The target was a DUF3658 domain-containing protein from Bradyrhizobium.

Target sequence: MQLPASTTEKQLDEIIFSVMKPTWRKTAMMVTYVLDRCKELGLQIEGEVIAARLKVLSDSDRIEGIGDLRSWFHSEVRLKD

Starting minibinder sequence: SRKERIKELIEKLKKLRDKAEKEGLTDEDKKEAKTLIKDLLDAADIEPSFQKAILREFIKAVQKGPKEVAKFLDKLFDFVDERMKNQ

Predicted complex (target, then binder):
């Protein structure tokens, strides 16, 4: 029996995509919703880790990002069309 | 109620926002704002490590000047309002 010590990158991505919408959403709200979902799943993760992953996904053109994603109140994210 | 508590905290922070734009915040005002922001985030059920990140952004806004403080607070109010809609 194996207990997870941390969320895998693939698992985090799946959670992010399950929560993200095609409409623009402030990065801070996106992090909050992902944290809520992680809590429901019993996964322990910090908001800074989620924000860093959002930036990676935006930089690799897997999601849309506008503004400086390191500034959570001054950026937004959404699913690609 | 929790919603009434949040409205009260937002109203107190709006007064500090207006003061920041008109004359700036004193050191006492900055301490009060940090306390009110923490209380607001607690009432909105925001995860503690994320509260710390948000408070760091407030400190950065203070260092940049009163216009950035007002912008931060307006975005904080929108954030909390949206959080409460999903409760």
């Amino acid at each position: 029996m194996q207990l997870p010590a941390s969320t895998t990158e693939k698992q985090l991505d799946e959670i992010i995509f399950s929560v993200m919408k095609p409409t623009w959403r402030k990065t801070a709200m996106m992090v909050t919703y992902v944290l809520d979902r992680c809590k429901e799943l019993g996964l322990q993760i910090e908001g800074e880790v989620i924000a860093a992953r959002l930036k990676v996904l935006s930089d690799s053109d897997r999601i849309e990002g506008i503004g400086d994603l390191r500034s959570w109140f001054h950026s937004e994210v959404r699913l690609k069309d | 109620s929790r919603k009434e508590r949040i409205k009260e905290l937002i109203e107190k922070l709006k007064k500090l926002r207006d003061k920041a734009e008109k004359e700036g915040l004193t050191d006492e005002d900055k301490k009060e704002a940090k306390t009110l922001i923490k209380d607001l985030l607690d009432a909105a059920d925001i995860e503690p490590s994320f509260q710390k990140a948000i408070l760091r952004e407030f400190i950065k806004a203070v260092q940049k000047g009163p216009k950035e403080v007002a912008k931060f607070l307006d975005k904080l109010f929108d954030f909390v309002d949206e959080r409460m809609k999903n409760q």

All structures and effects were computed rather than measured, with each effect obtained by comparing predicted interfaces.

## Arg83His

Arg83His, in the binder's fourth helix, sharply reduced predicted binding. The arginine had rested against target Thr32 and formed a salt bridge with target Asp36. Histidine, shorter and mostly uncharged, probably could not maintain that pairing, although the mutant was placed too uncertainly for its contacts to be read.

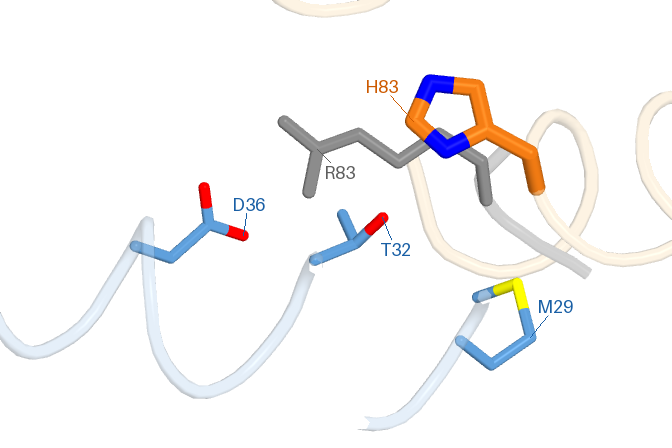
Arg83His with target Met29, Thr32 and Asp36; in all close-ups the old side chain is gray, the new one orange and target residues blue. In every panel, a dashed line is a polar contact in that particular model; the text goes by what most predictions agree on, which may be fewer bonds.

## Phe50Asp

With Phe50Asp, in the third helix, the binder scored far below the starting design. The phenylalanine had covered a hydrophobic patch of target Ala28, Val31, Leu35 and Trp72. No reliable complex emerged with aspartate, presumably because burying a small, charged group against these residues is costly.

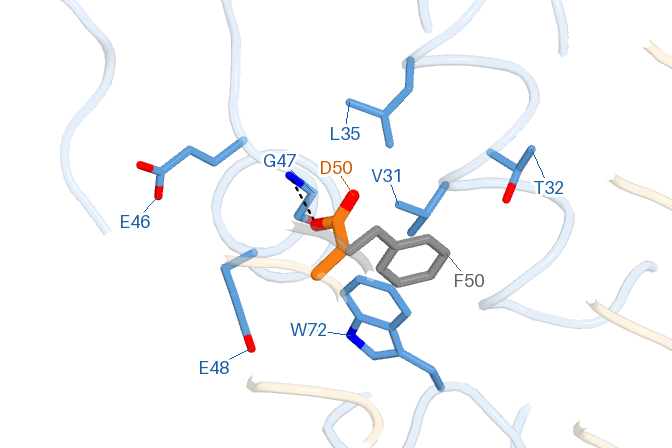
Phe50Asp with target Val31, Thr32, Leu35, Glu46, Glu48 and Trp72.

## Arg83Lys

Computed binding went down steeply with Arg83Lys, and the model could not settle on a bound arrangement. Since lysine kept the positive charge, charge alone appeared insufficient. Arginine's longer reach and flat guanidinium group, which can donate paired hydrogen bonds, may have suited target Asp36 and Thr32 better than either lysine or histidine.

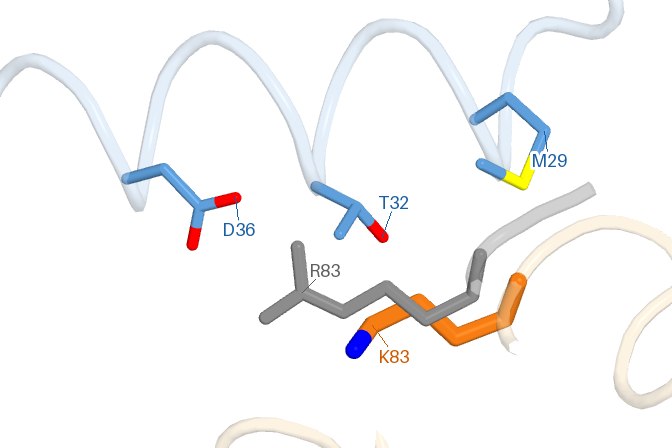
Arg83Lys beside target Met29, Thr32 and Asp36.

## Phe79Arg

The fourth-helix replacement Phe79Arg was predicted to destabilize the complex severely. The aromatic ring had lain against target Ala28, Met29, Thr32 and Phe73. Arginine's contacts could not be established, but a flexible, charged chain was probably a poor match for the shape and chemistry of this largely nonpolar surface.

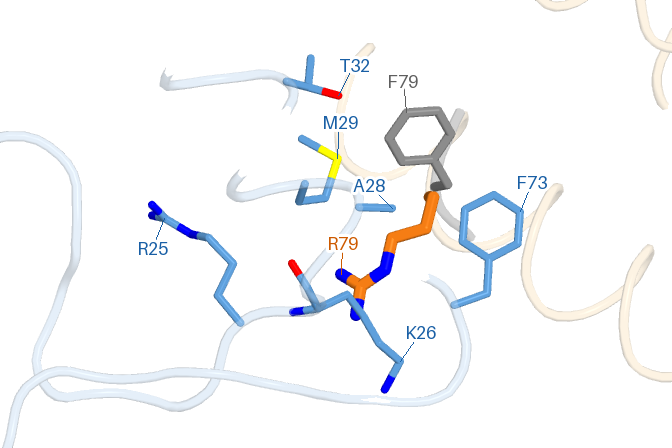
Phe79Arg laid onto the earlier design's pose, with target Ala28, Met29, Thr32 and Phe73.

## Ser49Asp

Ser49Asp, in the third helix, left the design less likely to bind, by the model. The serine had only grazed target Glu46 and Gly47, and the mutant's position was uncertain. Repulsion from the target glutamate may have contributed, as may the added size.

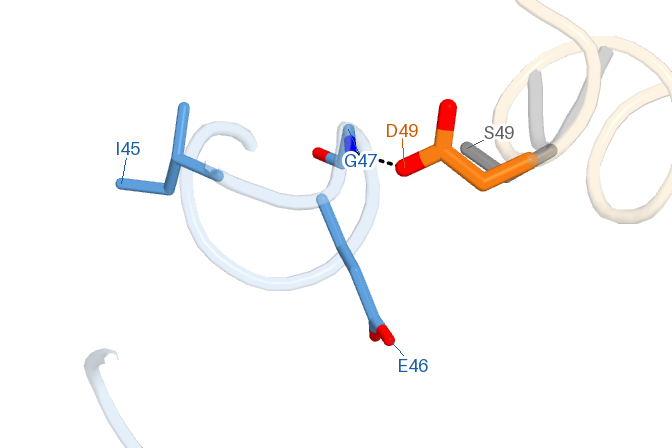
Ser49Asp near target Ile45, Glu46 and Gly47.

## Lys75Met

Predicted binding was essentially unchanged by Lys75Met, in the fourth helix. The lysine had leaned against target Phe73 and His74 while lying near the like charge of target Lys26. Methionine kept the contacts with both rings and removed the charge, to no evident benefit, so the starting sequence remained the working design.

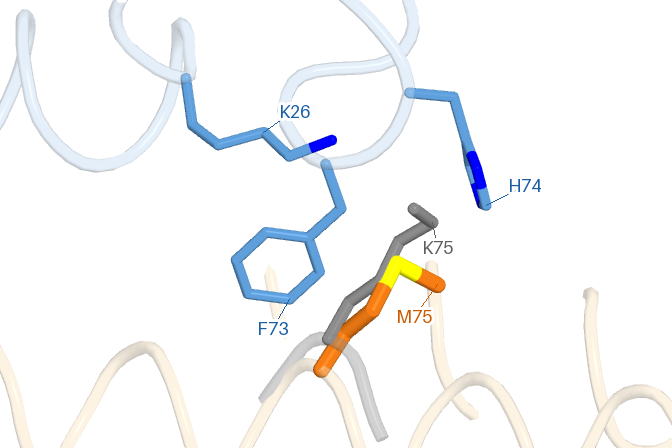
Lys75Met with target Lys26, Phe73 and His74.

## Ser49Tyr

The Ser49Tyr mutant scored below the working design. Serine's light contact with target Glu46 and Gly47 gave way to a poorly defined complex. Because a neutral aromatic residue and an acidic one were both unfavorable, limited room offered a simpler common explanation than charge.

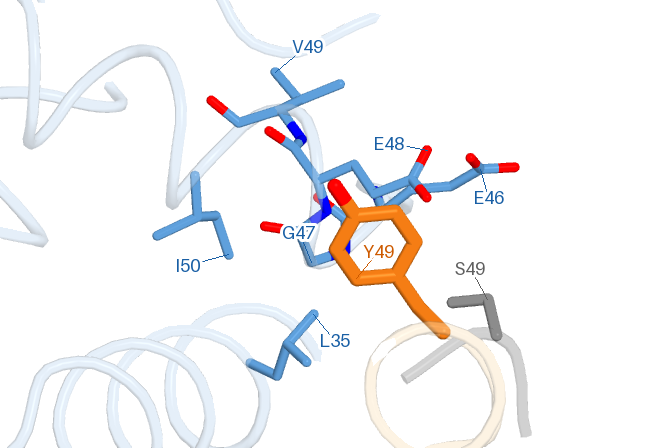
Ser49Tyr overlaid on the earlier design's pose, with target Leu35, Glu46, Gly47 and Glu48.

## Glu82Phe

Glu82Phe, in the fourth helix, lowered computed binding. The glutamate had touched target Met29 and hydrogen-bonded to target Tyr33. Phenylalanine could in principle lie against methionine but lacks the polar end group, which may explain the decline; the mutant gave no dependable structure in which to check this.

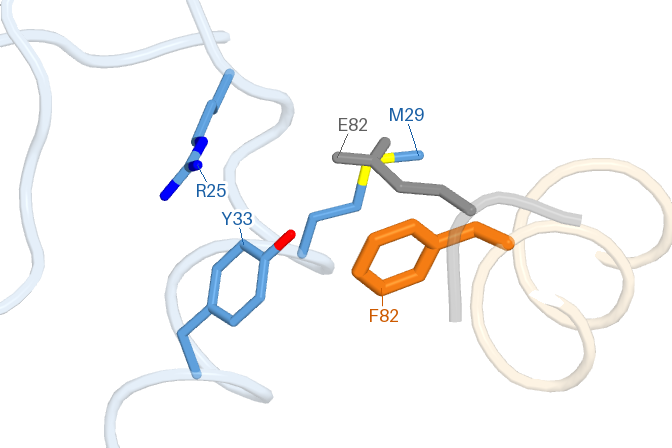
Glu82Phe with target Arg25, Met29 and Tyr33.

## Phe50Tyr

Predicted binding was reduced by Phe50Tyr, though less than by aspartate at the same position. The binding mode was unresolved. Tyrosine retained the ring, but its hydroxyl probably added unwelcome polarity or bulk among target Ala28, Val31, Leu35 and Trp72.

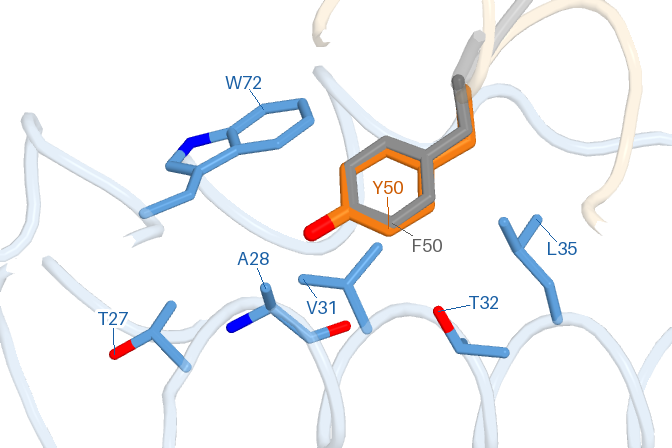
Phe50Tyr among target Ala28, Val31, Leu35 and Trp72.

## Phe50Arg

By the model, Phe50Arg made binding far less likely, and the binder could not be positioned with certainty. Both charges had now fared much worse than phenylalanine, suggesting that the target patch around Val31 and Trp72 called for a nonpolar partner.

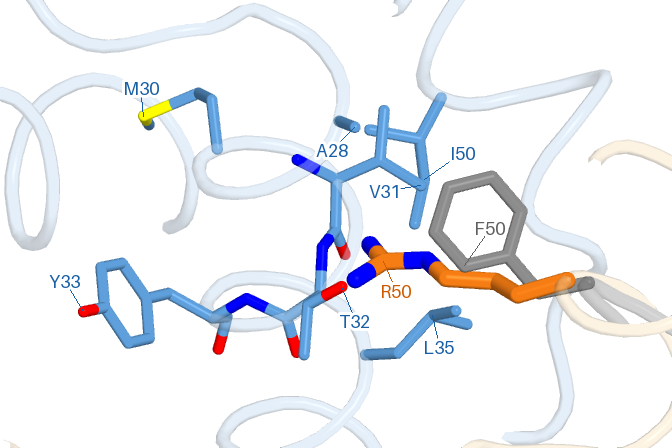
Phe50Arg superimposed on the earlier design's pose, with target Ala28, Val31, Thr32 and Leu35.

## Glu82Pro

A large fall in computed binding followed Glu82Pro, leaving no trustworthy picture of the interface. Like phenylalanine, proline could not reproduce the glutamate's hydrogen bond to target Tyr33. It also lacks a backbone amide hydrogen and may have distorted the fourth helix next to binder Arg83, which would account for the heavier penalty.

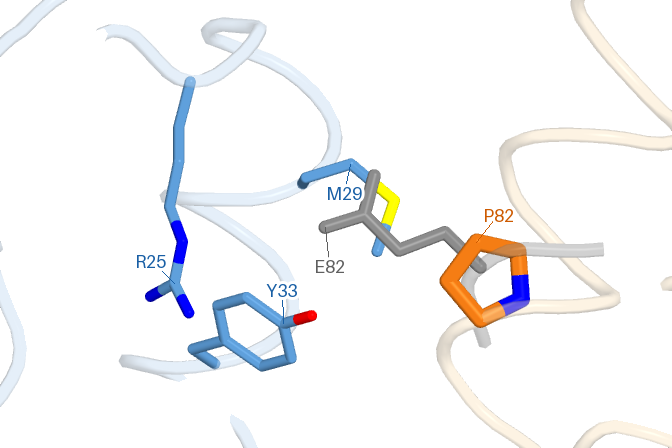
Glu82Pro beside target Arg25, Met29 and Tyr33.

## Glu47Asp

Glu47Asp, in the loop before the third helix, improved predicted binding and was carried forward. The glutamate had only brushed target Leu35, whereas aspartate sat against it. Elsewhere, binder Phe79 lost contact with target Thr32, and binder Glu82 lost its hydrogen bond to target Tyr33. The shorter acid may have let the loop fit more closely, but these mixed changes did not fully explain the gain.

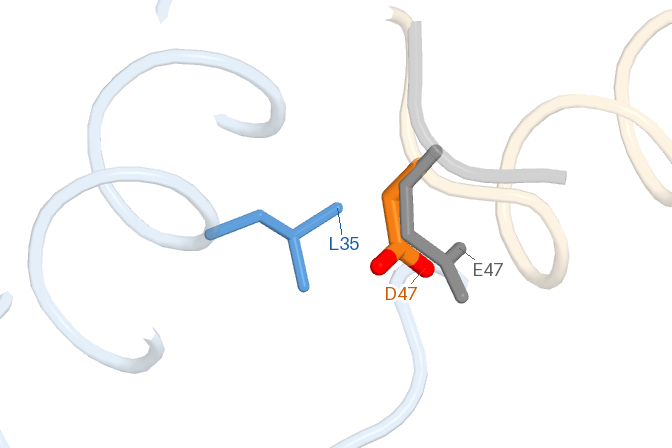
Glu47Asp next to target Leu35.

## Glu82Leu

Introduced into the new working design, Glu82Leu was predicted to destabilize the complex and was not retained. In this background the glutamate had formed a salt bridge with target Lys26 while touching target Met29. Leucine kept only the methionine contact, and binder Phe50 parted from target Leu35. Taken together, the replacements at position 82 suggested that nonpolar contact could not substitute for the carboxylate.

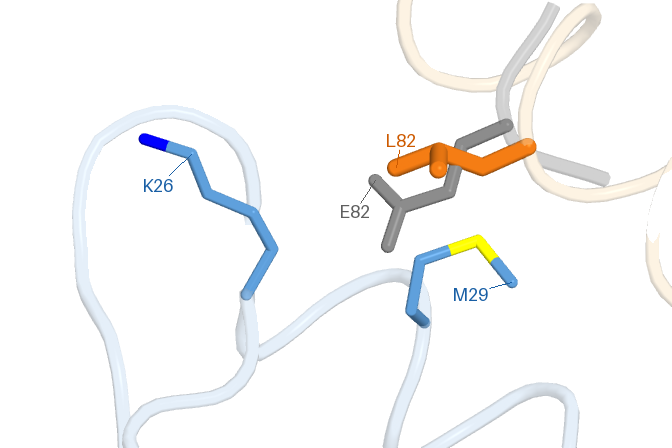
Glu82Leu with target Lys26 and Met29.

## Ala53Leu

Computed binding went up with Ala53Leu, in the third helix, which joined Asp47 in the working design. Leucine met the same target residues as alanine, Glu48 and Trp72, and its larger side chain plausibly covered more of the tryptophan ring. The gain came despite the loss of a salt bridge between binder Arg56 and target Glu48, and of contact between binder Leu76 and target Phe73.

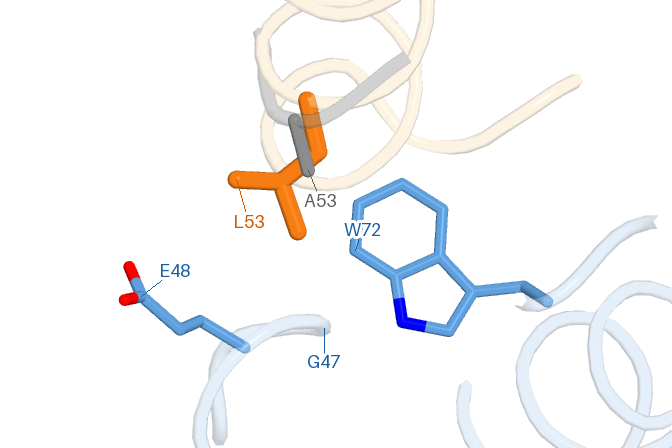
Ala53Leu with target Gly47, Glu48 and Trp72.

## Phe79Leu

The Phe79Leu mutant scored far below the working design and was discarded. The phenylalanine had contacted target Ala28, Met29 and Phe73, whereas the placement of leucine remained doubtful. As a hydrophobic replacement fared poorly along with arginine, the site appeared to depend on the size and flat face of the ring.

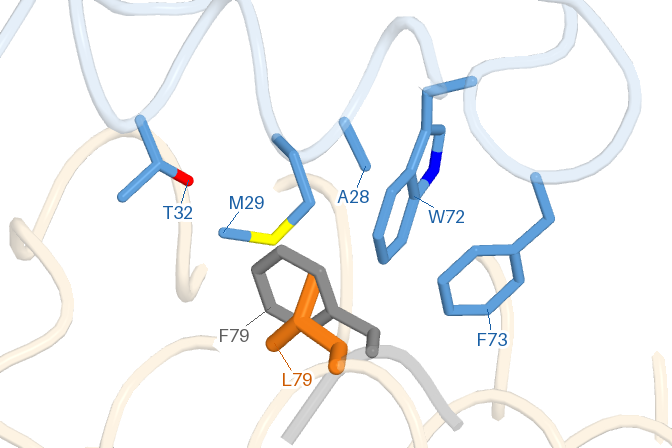
Phe79Leu among target Ala28, Met29, Thr32, Trp72 and Phe73.

## Lys75Gly

Lys75Gly was predicted to stabilize the complex greatly and was kept. Glycine retained little of the lysine's contact with target Phe73 and His74. However, binder Lys71 now lay against target His74 and made a backbone hydrogen bond with it, while binder Leu53 gained a backbone hydrogen bond with target Trp72. Binder Phe50 and Asn86 lost packing against target Leu35 and Tyr33, respectively.

Since methionine had removed the charge without effect, the benefit probably came from removing bulk. A closer approach of the target loop may have outweighed the usual cost of glycine in a helix.

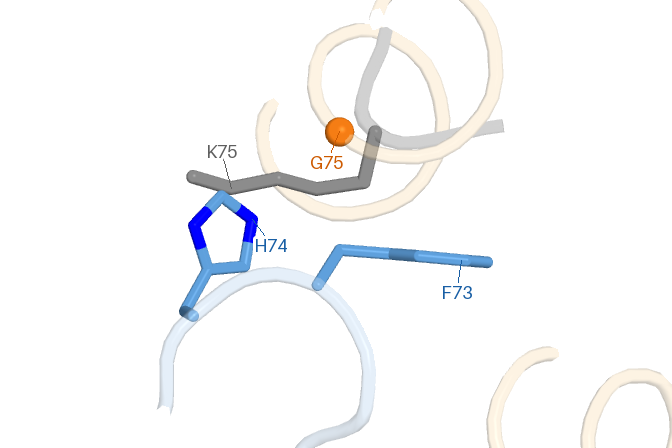
Lys75Gly beside target Phe73 and His74.

## The resulting design and the target's preferences

The best design combined Glu47Asp, Ala53Leu and Lys75Gly. Its interface was modelled with confidence, and its predicted binding was far above that of the starting sequence.

Final sequence: SRKERIKELIEKLKKLRDKAEKEGLTDEDKKEAKTLIKDLLDAADIDPSFQKLILREFIKAVQKGPKEVAKFLDGLFDFVDERMKNQ

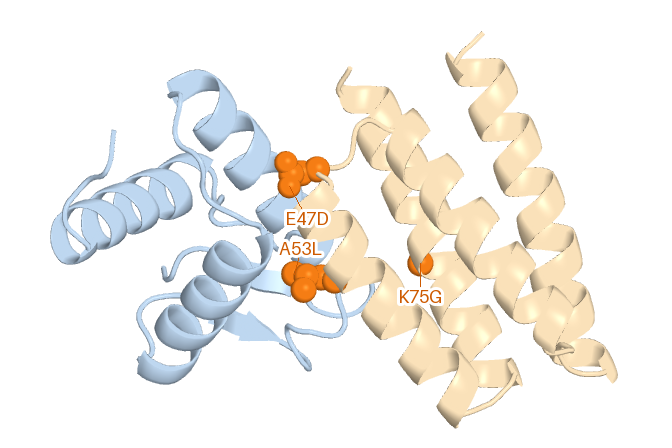
The whole final complex, with the target pale blue, the binder pale orange and side chains that differ from the start as orange spheres.

The predictions favored a nonpolar core built on two binder phenylalanines: Phe50 against target Ala28, Val31 and Trp72, and Phe79 against target Ala28, Met29, Thr32 and Phe73. The target loop from Trp72 to His74 was best accommodated by leucine at binder position 53 and glycine at 75. Binder Ile54, Phe72 and Leu76 also surrounded target Phe73 in the final complex, although they were never varied.

Around this core, the model preferred binder Arg83, paired with target Asp36, and glutamate at binder position 82. It also favored short polar side chains at 47 and 49: in the final complex, binder Asp47 touched target Leu35 and formed a salt bridge with target Lys39, while binder Ser49 hydrogen-bonded to the backbone of target Gly47. The binder changes to avoid, by these predictions, were charge or a hydroxyl at 50, loss of the ring at 79, lysine or histidine at 83, larger residues at 49, and nonpolar residues, especially proline, at 82.